# Mutations in a minibinder against a Salinivibrio DUF4123 protein

The surface covered by the binder on its target, a DUF4123 domain-containing protein from Salinivibrio, centred on an exposed β-strand, flanked by a tryptophan-bearing loop and a leucine-rich C-terminal helix. The 66-residue minibinder paired its first strand with that target strand and laid its first helix along the loop. All structures and changes in binding were computed, and none was measured experimentally.

Target sequence: MNWLLVIDKNRVPDICQHCAEGNVEWIPLYRDTIWEPQLVNSPICAKVSEEDSVYQRWLTEPQWASSGVVFAMPEHLDIFEQVSSLQANITVFDENQRQYLLRFYSPKTLLHLASLCDQTVLMSLLQTAHYAYISPAFSEFSDATQLIFNPRKGTEVDTVYLPISIVEELLA

Starting binder sequence: DEKLMKEVALVVGELEQLVYTEEGAEVLILIYFEFNPKENTILVEVQYRDEKGKKKKYIKKKKKKN

A model of the two together, with the target as the first chain:
């Protein structure tokens, strides 16, 4: 299982330096998308393992923990395919065809969706990932919290639609 | 279309930076954006809660120059 940490660079401005020091492969989420004009604001997608200091900081430091989510990606995908899959989550739609930029790598957002008991929306945000983890330093659990499990397989990339009621709850 | 989305992305980026630098970098969940072709304007709306739990809304409306 390949772990991809998607982390907010504005909240963790030294993430790329830590990746370089740890020899951790990374790509900006917005590269090669319509959002590239604001690449400076792009979250970072880092390919991590349990041994990486980047991953260990995400597990233990509150600012890192609150700023990113780890996606368990299929082993047959390379990092570009993994990132390309998750890029489908950046621009989402509601039932009235309104468009939103979604910060799906926010653990606060994912926990809020889970508290609404809307597993359908959570499962759609996995794209090709098998599941997503929230850091125990953010969620009060002793280990990384698994939010979503996709028992079938992550082979398709779909447009994300949010019910208007969910949009209203996320913004309340 | 692609040209339009580049301008939307820039406006969204300005508002993201404003929220991060002025309001203490709280988590932004959803950012609404639209283009009004009749008025040739871009609208971007950011909503979030500050550290005190108070709801904040930033709206920027910009006329696209041709």
């Amino acid at each position: 299982m390949n772990w991809l940490l998607v982390i907010d660079k504005n909240r963790v401005p030294d993430i790329c330096q830590h990746c370089a020091e740890g020899n951790v492969e990374w790509i900006p989420l917005y590269r090669d998308t319509i959002w590239e004009p604001q690449l400076v604001n792009s979250p970072i997608c880092a390919k991590v393992s349990e041994e990486d200091s980047v991953y260990q900081r995400w597990l233990t430091e509150p600012q890192w923990a609150s700023s990113g989510v780890v996606f368990a990606m299929p082993e047959h995908l390379d990092i570009f395919e993994q990132v390309s899959s998750l890029q489908a989550n950046i621009t989402v739609f509601d039932e009235n065809q309104r468009q939103y930029l979604l910060r799906f790598y926010s653990p606060k957002t994912l926990l809020h969706l889970a508290s609404l008991c809307d597993q359908t929306v959570l499962m759609s945000l996995l794209q090709t990932a098998h599941y997503a983890y929230i850091s125990p330093a953010f969620s009060e659990f002793s280990d990384a919290t698994q939010l979503i499990f996709n028992p079938r397989k992550g082979t398709e990339v779909d447009t994300v639609y949010l019910p208007i009621s969910i949009v209203e709850e996320l913004l309340a | 279309d692609e040209k339009l989305m580049k301008e939307v992305a820039l406006v969204v980026g300005e508002l993201e930076q404003l929220v991060y630098t002025e309001e203490g970098a709280e988590v932004l969940i959803l950012i609404y954006f639209e283009f009004n072709p009749k008025e040739n304007t871009i609208l971007v709306e950011v909503q979030y809660r500050d550290e005190k739990g108070k709801k904040k809304k930033y709206i920027k409306k910009k006329k696209k120059k041709n």

Each mutant was made from, and compared with, the current lead, meaning the best design up to that point.

## F33M

Binder Phe33, in the first strand, lay against target Trp35, Gln99, Tyr100 and Leu101 and shared a backbone hydrogen bond with Gln99. Methionine here was computed to be unfavorable. The mutant could not be placed reliably on the target, leaving the cause uncertain.

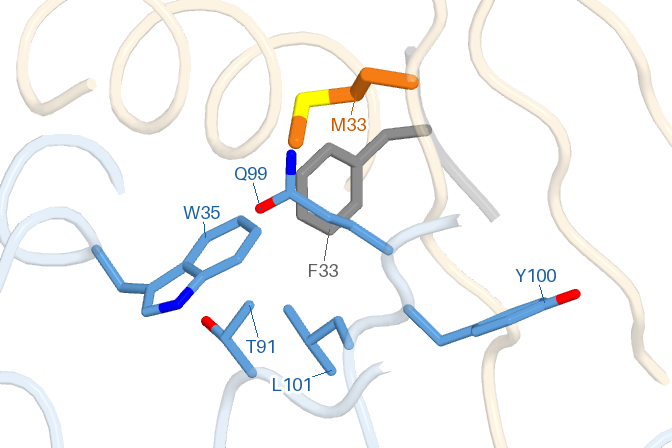
F33M laid onto the earlier pose, with the old side chain in gray, the new one in orange, and target residues, including Trp35 and Tyr100, in blue. Throughout, dashed lines are the polar contacts of just the one model drawn; the text follows the consensus of the predictions, so the two can differ.

## M5Y

Met5, in the binder's first helix, rested on target Ile34. With tyrosine, the design was less likely to bind, by the model. The ring kept that contact and added a hydrogen bond to target Gln99, but binder Leu10 lost target Pro37, suggesting that the extra bulk shifted the helix.

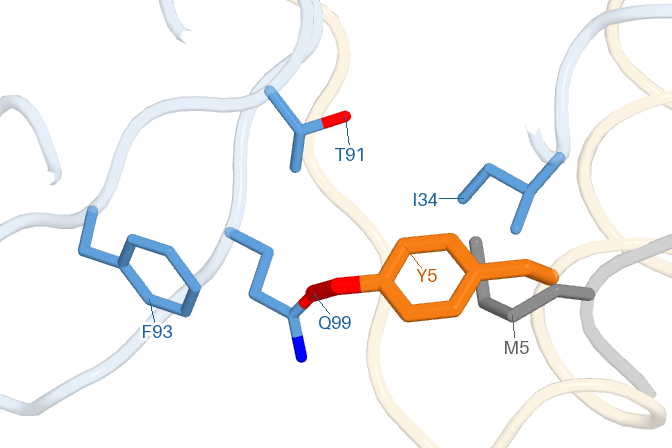
M5Y beside target Ile34, Phe93 and Gln99.

## V12R and R49Y

Binder Val12 met target Trp35 from the first helix, while binder Arg49, in the second strand, hydrogen-bonded to the backbone of target Ala172. The double mutation was computed to be strongly unfavorable, and no dependable pose emerged. A charge beside the tryptophan or a lost hydrogen bond could have been responsible, but the two were not separated.

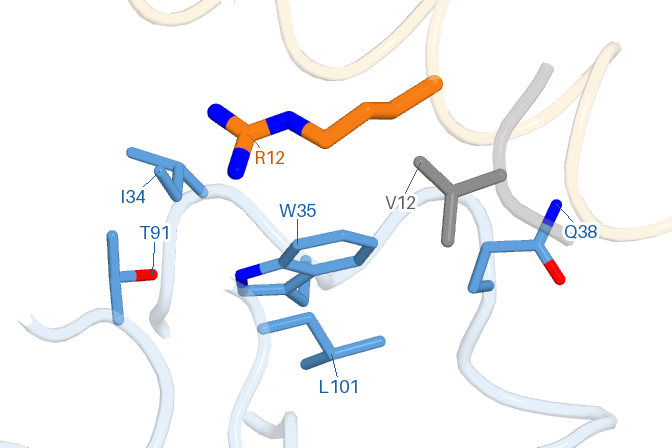
V12R near target Ile34, Trp35 and Gln38.

## F33I

Isoleucine replaced the binder's Phe33 ring, which lay against target Trp35 and Tyr100. By the model, this mutant was less likely to bind. Its placement was uncertain, but hydrophobicity alone was apparently insufficient.

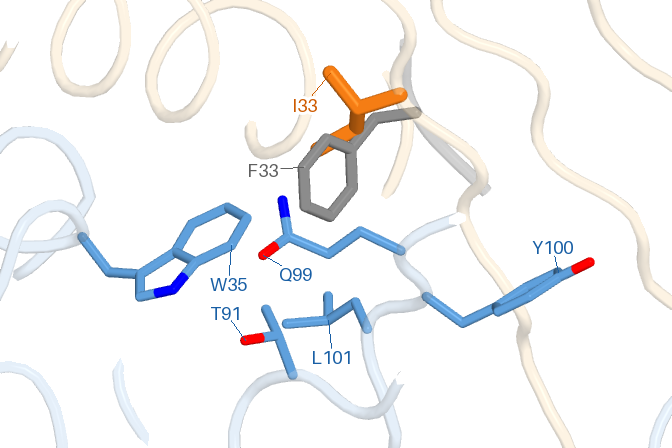
F33I with target Trp35, Tyr100 and Leu101.

## F33V

The same binder phenylalanine, spanning the target's loop and strand, was exchanged for the smaller valine. The computed effect was unfavorable, with no trustworthy structure to explain it. The starting design remained the current lead.

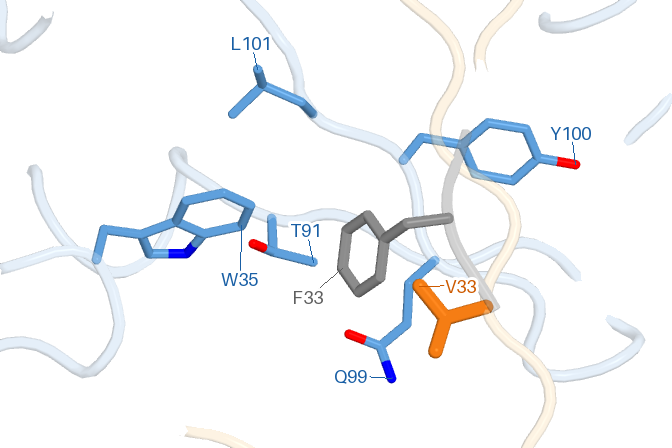
F33V among target Trp35, Thr91 and Gln99.

## Q47S

Gln47, in the binder's second strand, leaned on target Leu171. Shortening it to serine made the design far more likely to bind, by the model, and this mutant became the current lead. Ser47 only grazed Leu171, while binder Arg49 reached target Lys108, despite their like charges, and binder Lys55 hydrogen-bonded to the backbone of target Leu170. The smaller residue may have let the sheet settle against the target helix, although binder Ile29 lost its backbone bond to target Arg103.

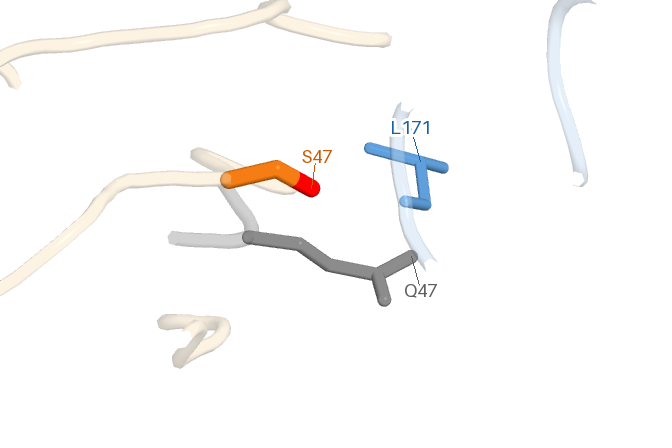
Q47S next to target Leu171.

## V27R

Val27, in the loop before the binder's first strand, made only glancing contact with target Arg11 and Ser106. Arginine was computed to be highly unfavorable. It found no stable partner, and the binder helix lost contacts with target Pro37 and Asn41. Repulsion from target Arg11 was a plausible cause.

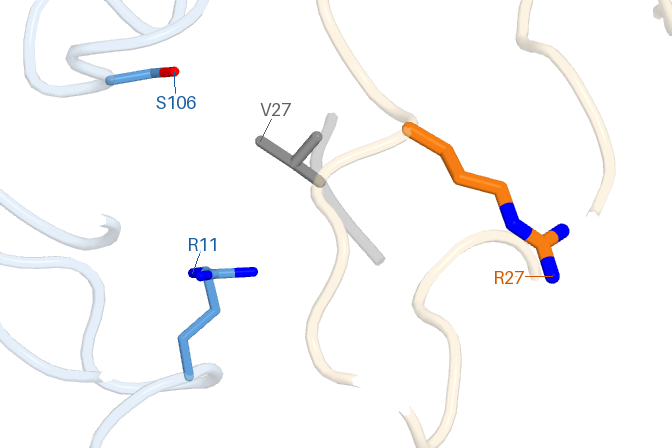
V27R with target Arg11 and Ser106.

## F33I in the Ser47 background

Isoleucine was again substituted for binder Phe33, which now touched target Trp35, Thr91, Gln99 and Tyr100. The model rated this mutant much less likely to bind. Ile33 kept Trp35 and the backbone bond to Gln99 and reached target Leu101, but gave up Thr91 and Tyr100. The binder helix also lost contacts with target Asn41, so accommodating isoleucine may have disturbed the wider interface.

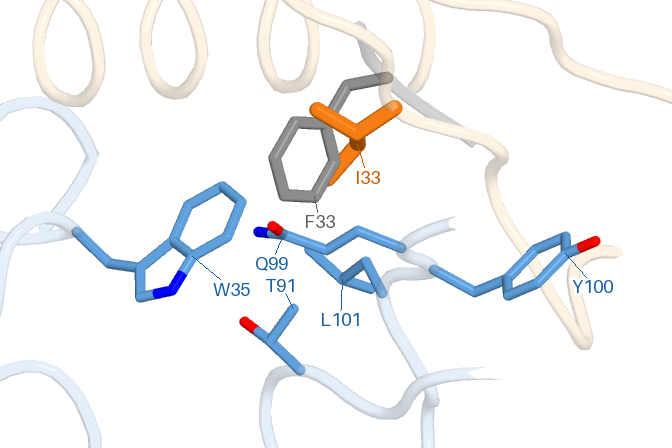
F33I in the Ser47 background, with target Trp35, Thr91 and Leu101.

## G13P

The backbone of binder Gly13, within the first helix, hydrogen-bonded to target Asn41. Proline carried a large computed penalty. It made no lasting target contact, and binder Gln17 lost its hydrogen bonds to target Asn10 and Asn41. Lacking an amide hydrogen, proline probably distorted the helix.

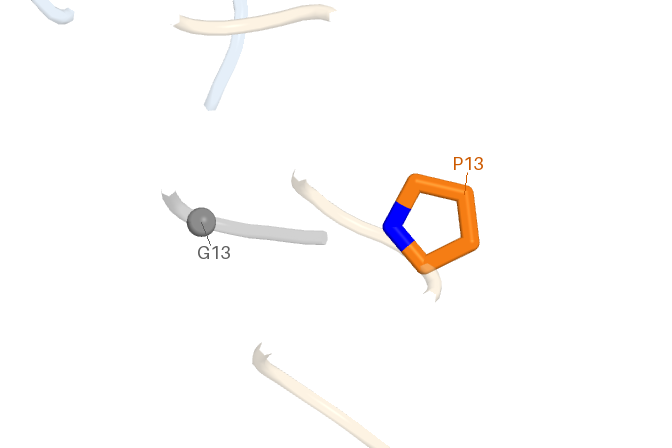
G13P, with the old binder laid onto the new pose and no target residue near enough to draw.

## I29S

Binder Ile29, just before the first strand, loosely brushed target residues including Arg103, Thr109 and Leu170. Serine was computed to be favorable and joined Q47S in the current lead. Ser29 hydrogen-bonded to Thr109, fitted against Leu170 and restored the backbone pairing with Arg103. A small polar side chain probably allowed the two backbones to approach more closely.

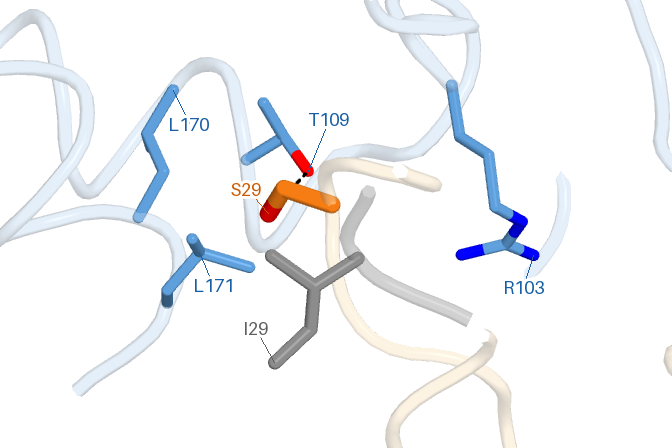
I29S beside target Arg103, Thr109 and Leu170.

## A9L

From the binder helix, Ala9 nestled against target Trp35 and Pro37, and its backbone hydrogen-bonded to target Gln38. Leucine left the design far less likely to bind, by the model. Although Leu9 retained these contacts, binder Lys6 and Leu10 lost Pro37, and binder Val8 lost Trp35. The larger side chain seemed to wedge the helix away from the loop.

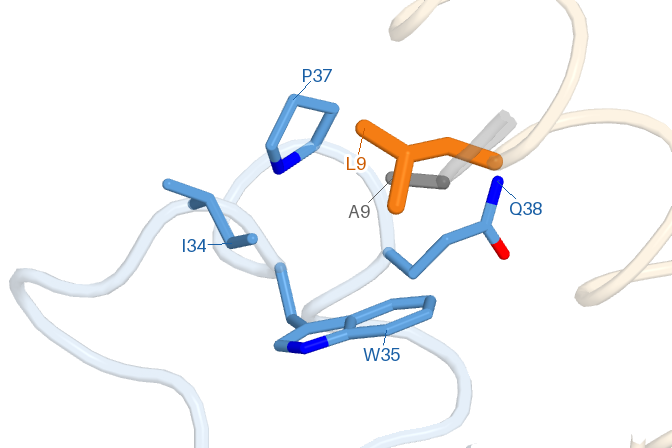
A9L against target Trp35, Pro37 and Gln38.

## E26K

Glu26, in the binder loop, formed salt bridges with target Arg11 and Arg103. Reversing its charge was computed to be very unfavorable. Lys26 lost both bridges and sat near target Lys108, so attraction to this basic patch had probably given way to repulsion.

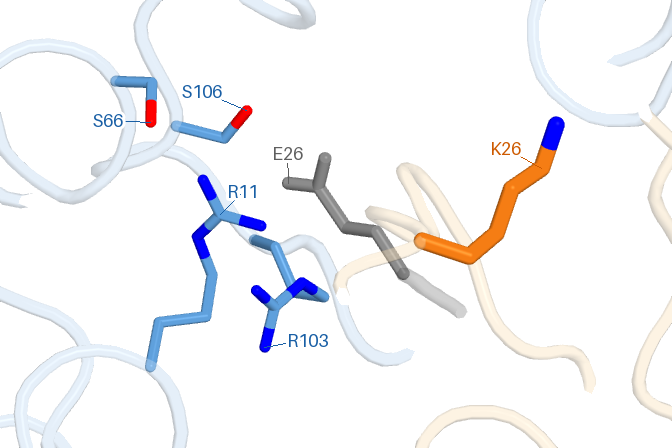
E26K near target Arg11, Arg103 and Ser106.

## M5E

In the current lead, binder Met5 contacted both Ile34 and Trp35 of the target. The glutamate mutant was less likely to bind, according to the model. Glu5 scarcely reached Ile34 and no longer met Trp35, consistent with a charged group being poorly suited to this nonpolar patch.

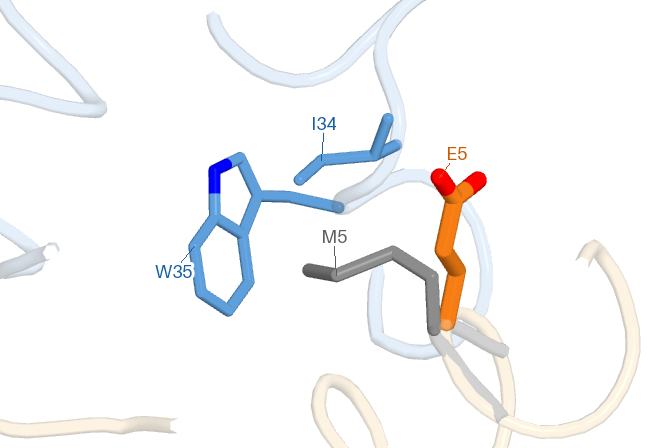
M5E beside target Ile34 and Trp35.

## V27P and K64V

Binder Val27 now lay against target Arg103 and hydrogen-bonded to it through the backbone, whereas Lys64, in the binder's third strand, had no persistent target contact. Together, the mutations were computed to be favorable, and both entered the current lead. Pro27 preserved the valine's contacts, Val64 stayed off the interface, and binder Tyr20 gained hydrogen bonds to target Asp8 and Arg103 while losing one to target Asn10. Proline may have stiffened the loop, but neither mutation was tested alone.

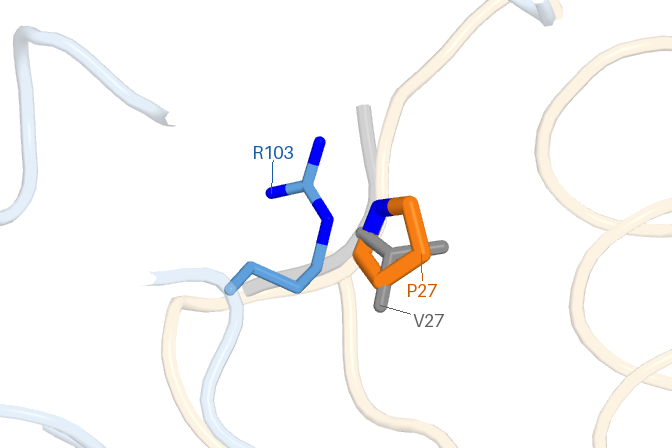
V27P alongside target Arg103.

## F33T

Threonine was placed at binder Phe33, whose ring still met target Trp35, Thr91, Gln99 and Tyr100. The modelled likelihood of binding was essentially unchanged, and the current lead kept phenylalanine. Thr33 retained the backbone pairing and added hydrogen bonds to the backbone and side chain of Gln99. These may have offset the lost ring contacts, an option unavailable to methionine, isoleucine and valine, although those were tested in earlier backgrounds.

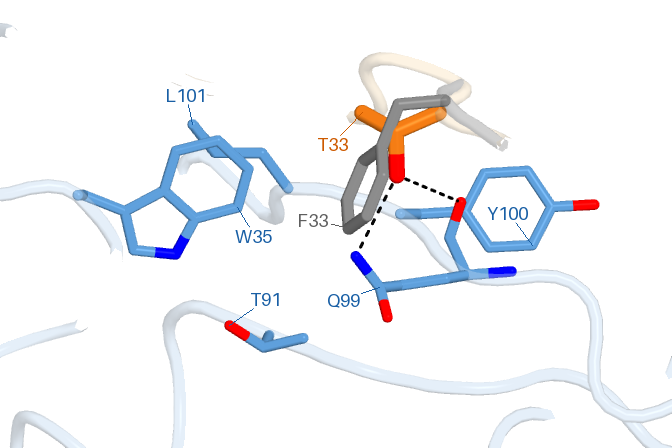
F33T with target Trp35, Gln99 and Tyr100.

## Y20K and E26W

Tyr20, in the binder helix, hydrogen-bonded to target Asp8 and Arg103 and touched target Asn10 and Arg11. Binder Glu26 formed salt bridges with target Arg11, Arg103 and Lys108. Replacing both made binding much less likely, by the model. Lys20 retained only Asn10, and Trp26 lay against the two arginines without balancing their charge. The loss of this polar network probably mattered, though each mutation's share was unresolved.

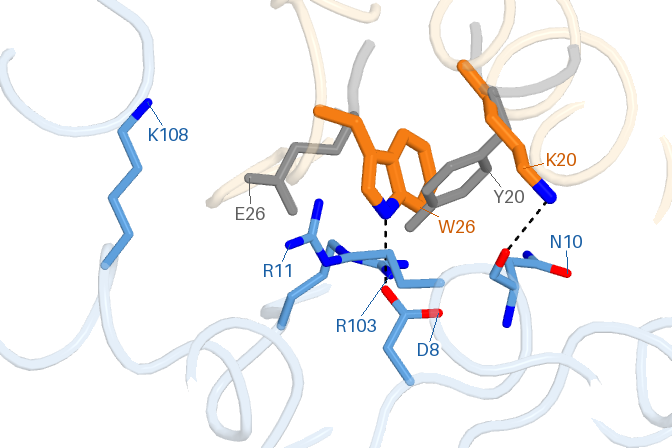
Y20K and E26W among target Asp8, Asn10, Arg11, Arg103 and Lys108.

## The final design

The best design overall carried Q47S, I29S, V27P and K64V. By the model, it was far more likely to bind than the starting design, and its interface was predicted with confidence.

Final binder sequence: DEKLMKEVALVVGELEQLVYTEEGAEPLSLIYFEFNPKENTILVEVSYRDEKGKKKKYIKKKKVKN

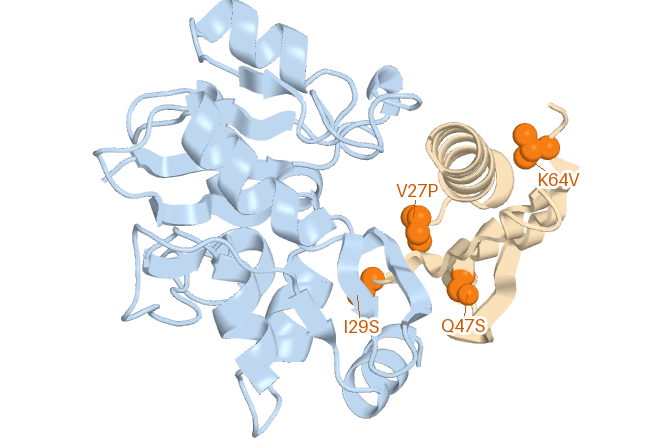
The final complex, with the target in pale blue, the binder in pale orange and side chains that differ from the start as orange spheres.

## What the target wants from a binder

The predictions favored backbone pairing of binder residues 29, 31 and 33 with target Arg103, Leu101 and Gln99. Alongside, binder Leu30, which was never varied, occupied a hydrophobic patch between the target's strand and C-terminal helix. Serine was preferred over the larger original residues at binder positions 29 and 47. Position 33 accepted phenylalanine or, in the final background, a hydrogen-bonding threonine.

Along the binder helix, the predictions favored methionine at 5 and a small alanine at 9 against the target's Trp35 loop, with binder Gln17 and Tyr20 supplying hydrogen bonds. In the binder loop, glutamate at 26 matched the target's basic patch, and proline at 27 was favorable in combination with K64V. The changes to avoid, by the model, were positive charge at binder positions 26 or 27, bulk at 9, proline at 13, tyrosine or glutamate at 5, and methionine, isoleucine or valine at 33.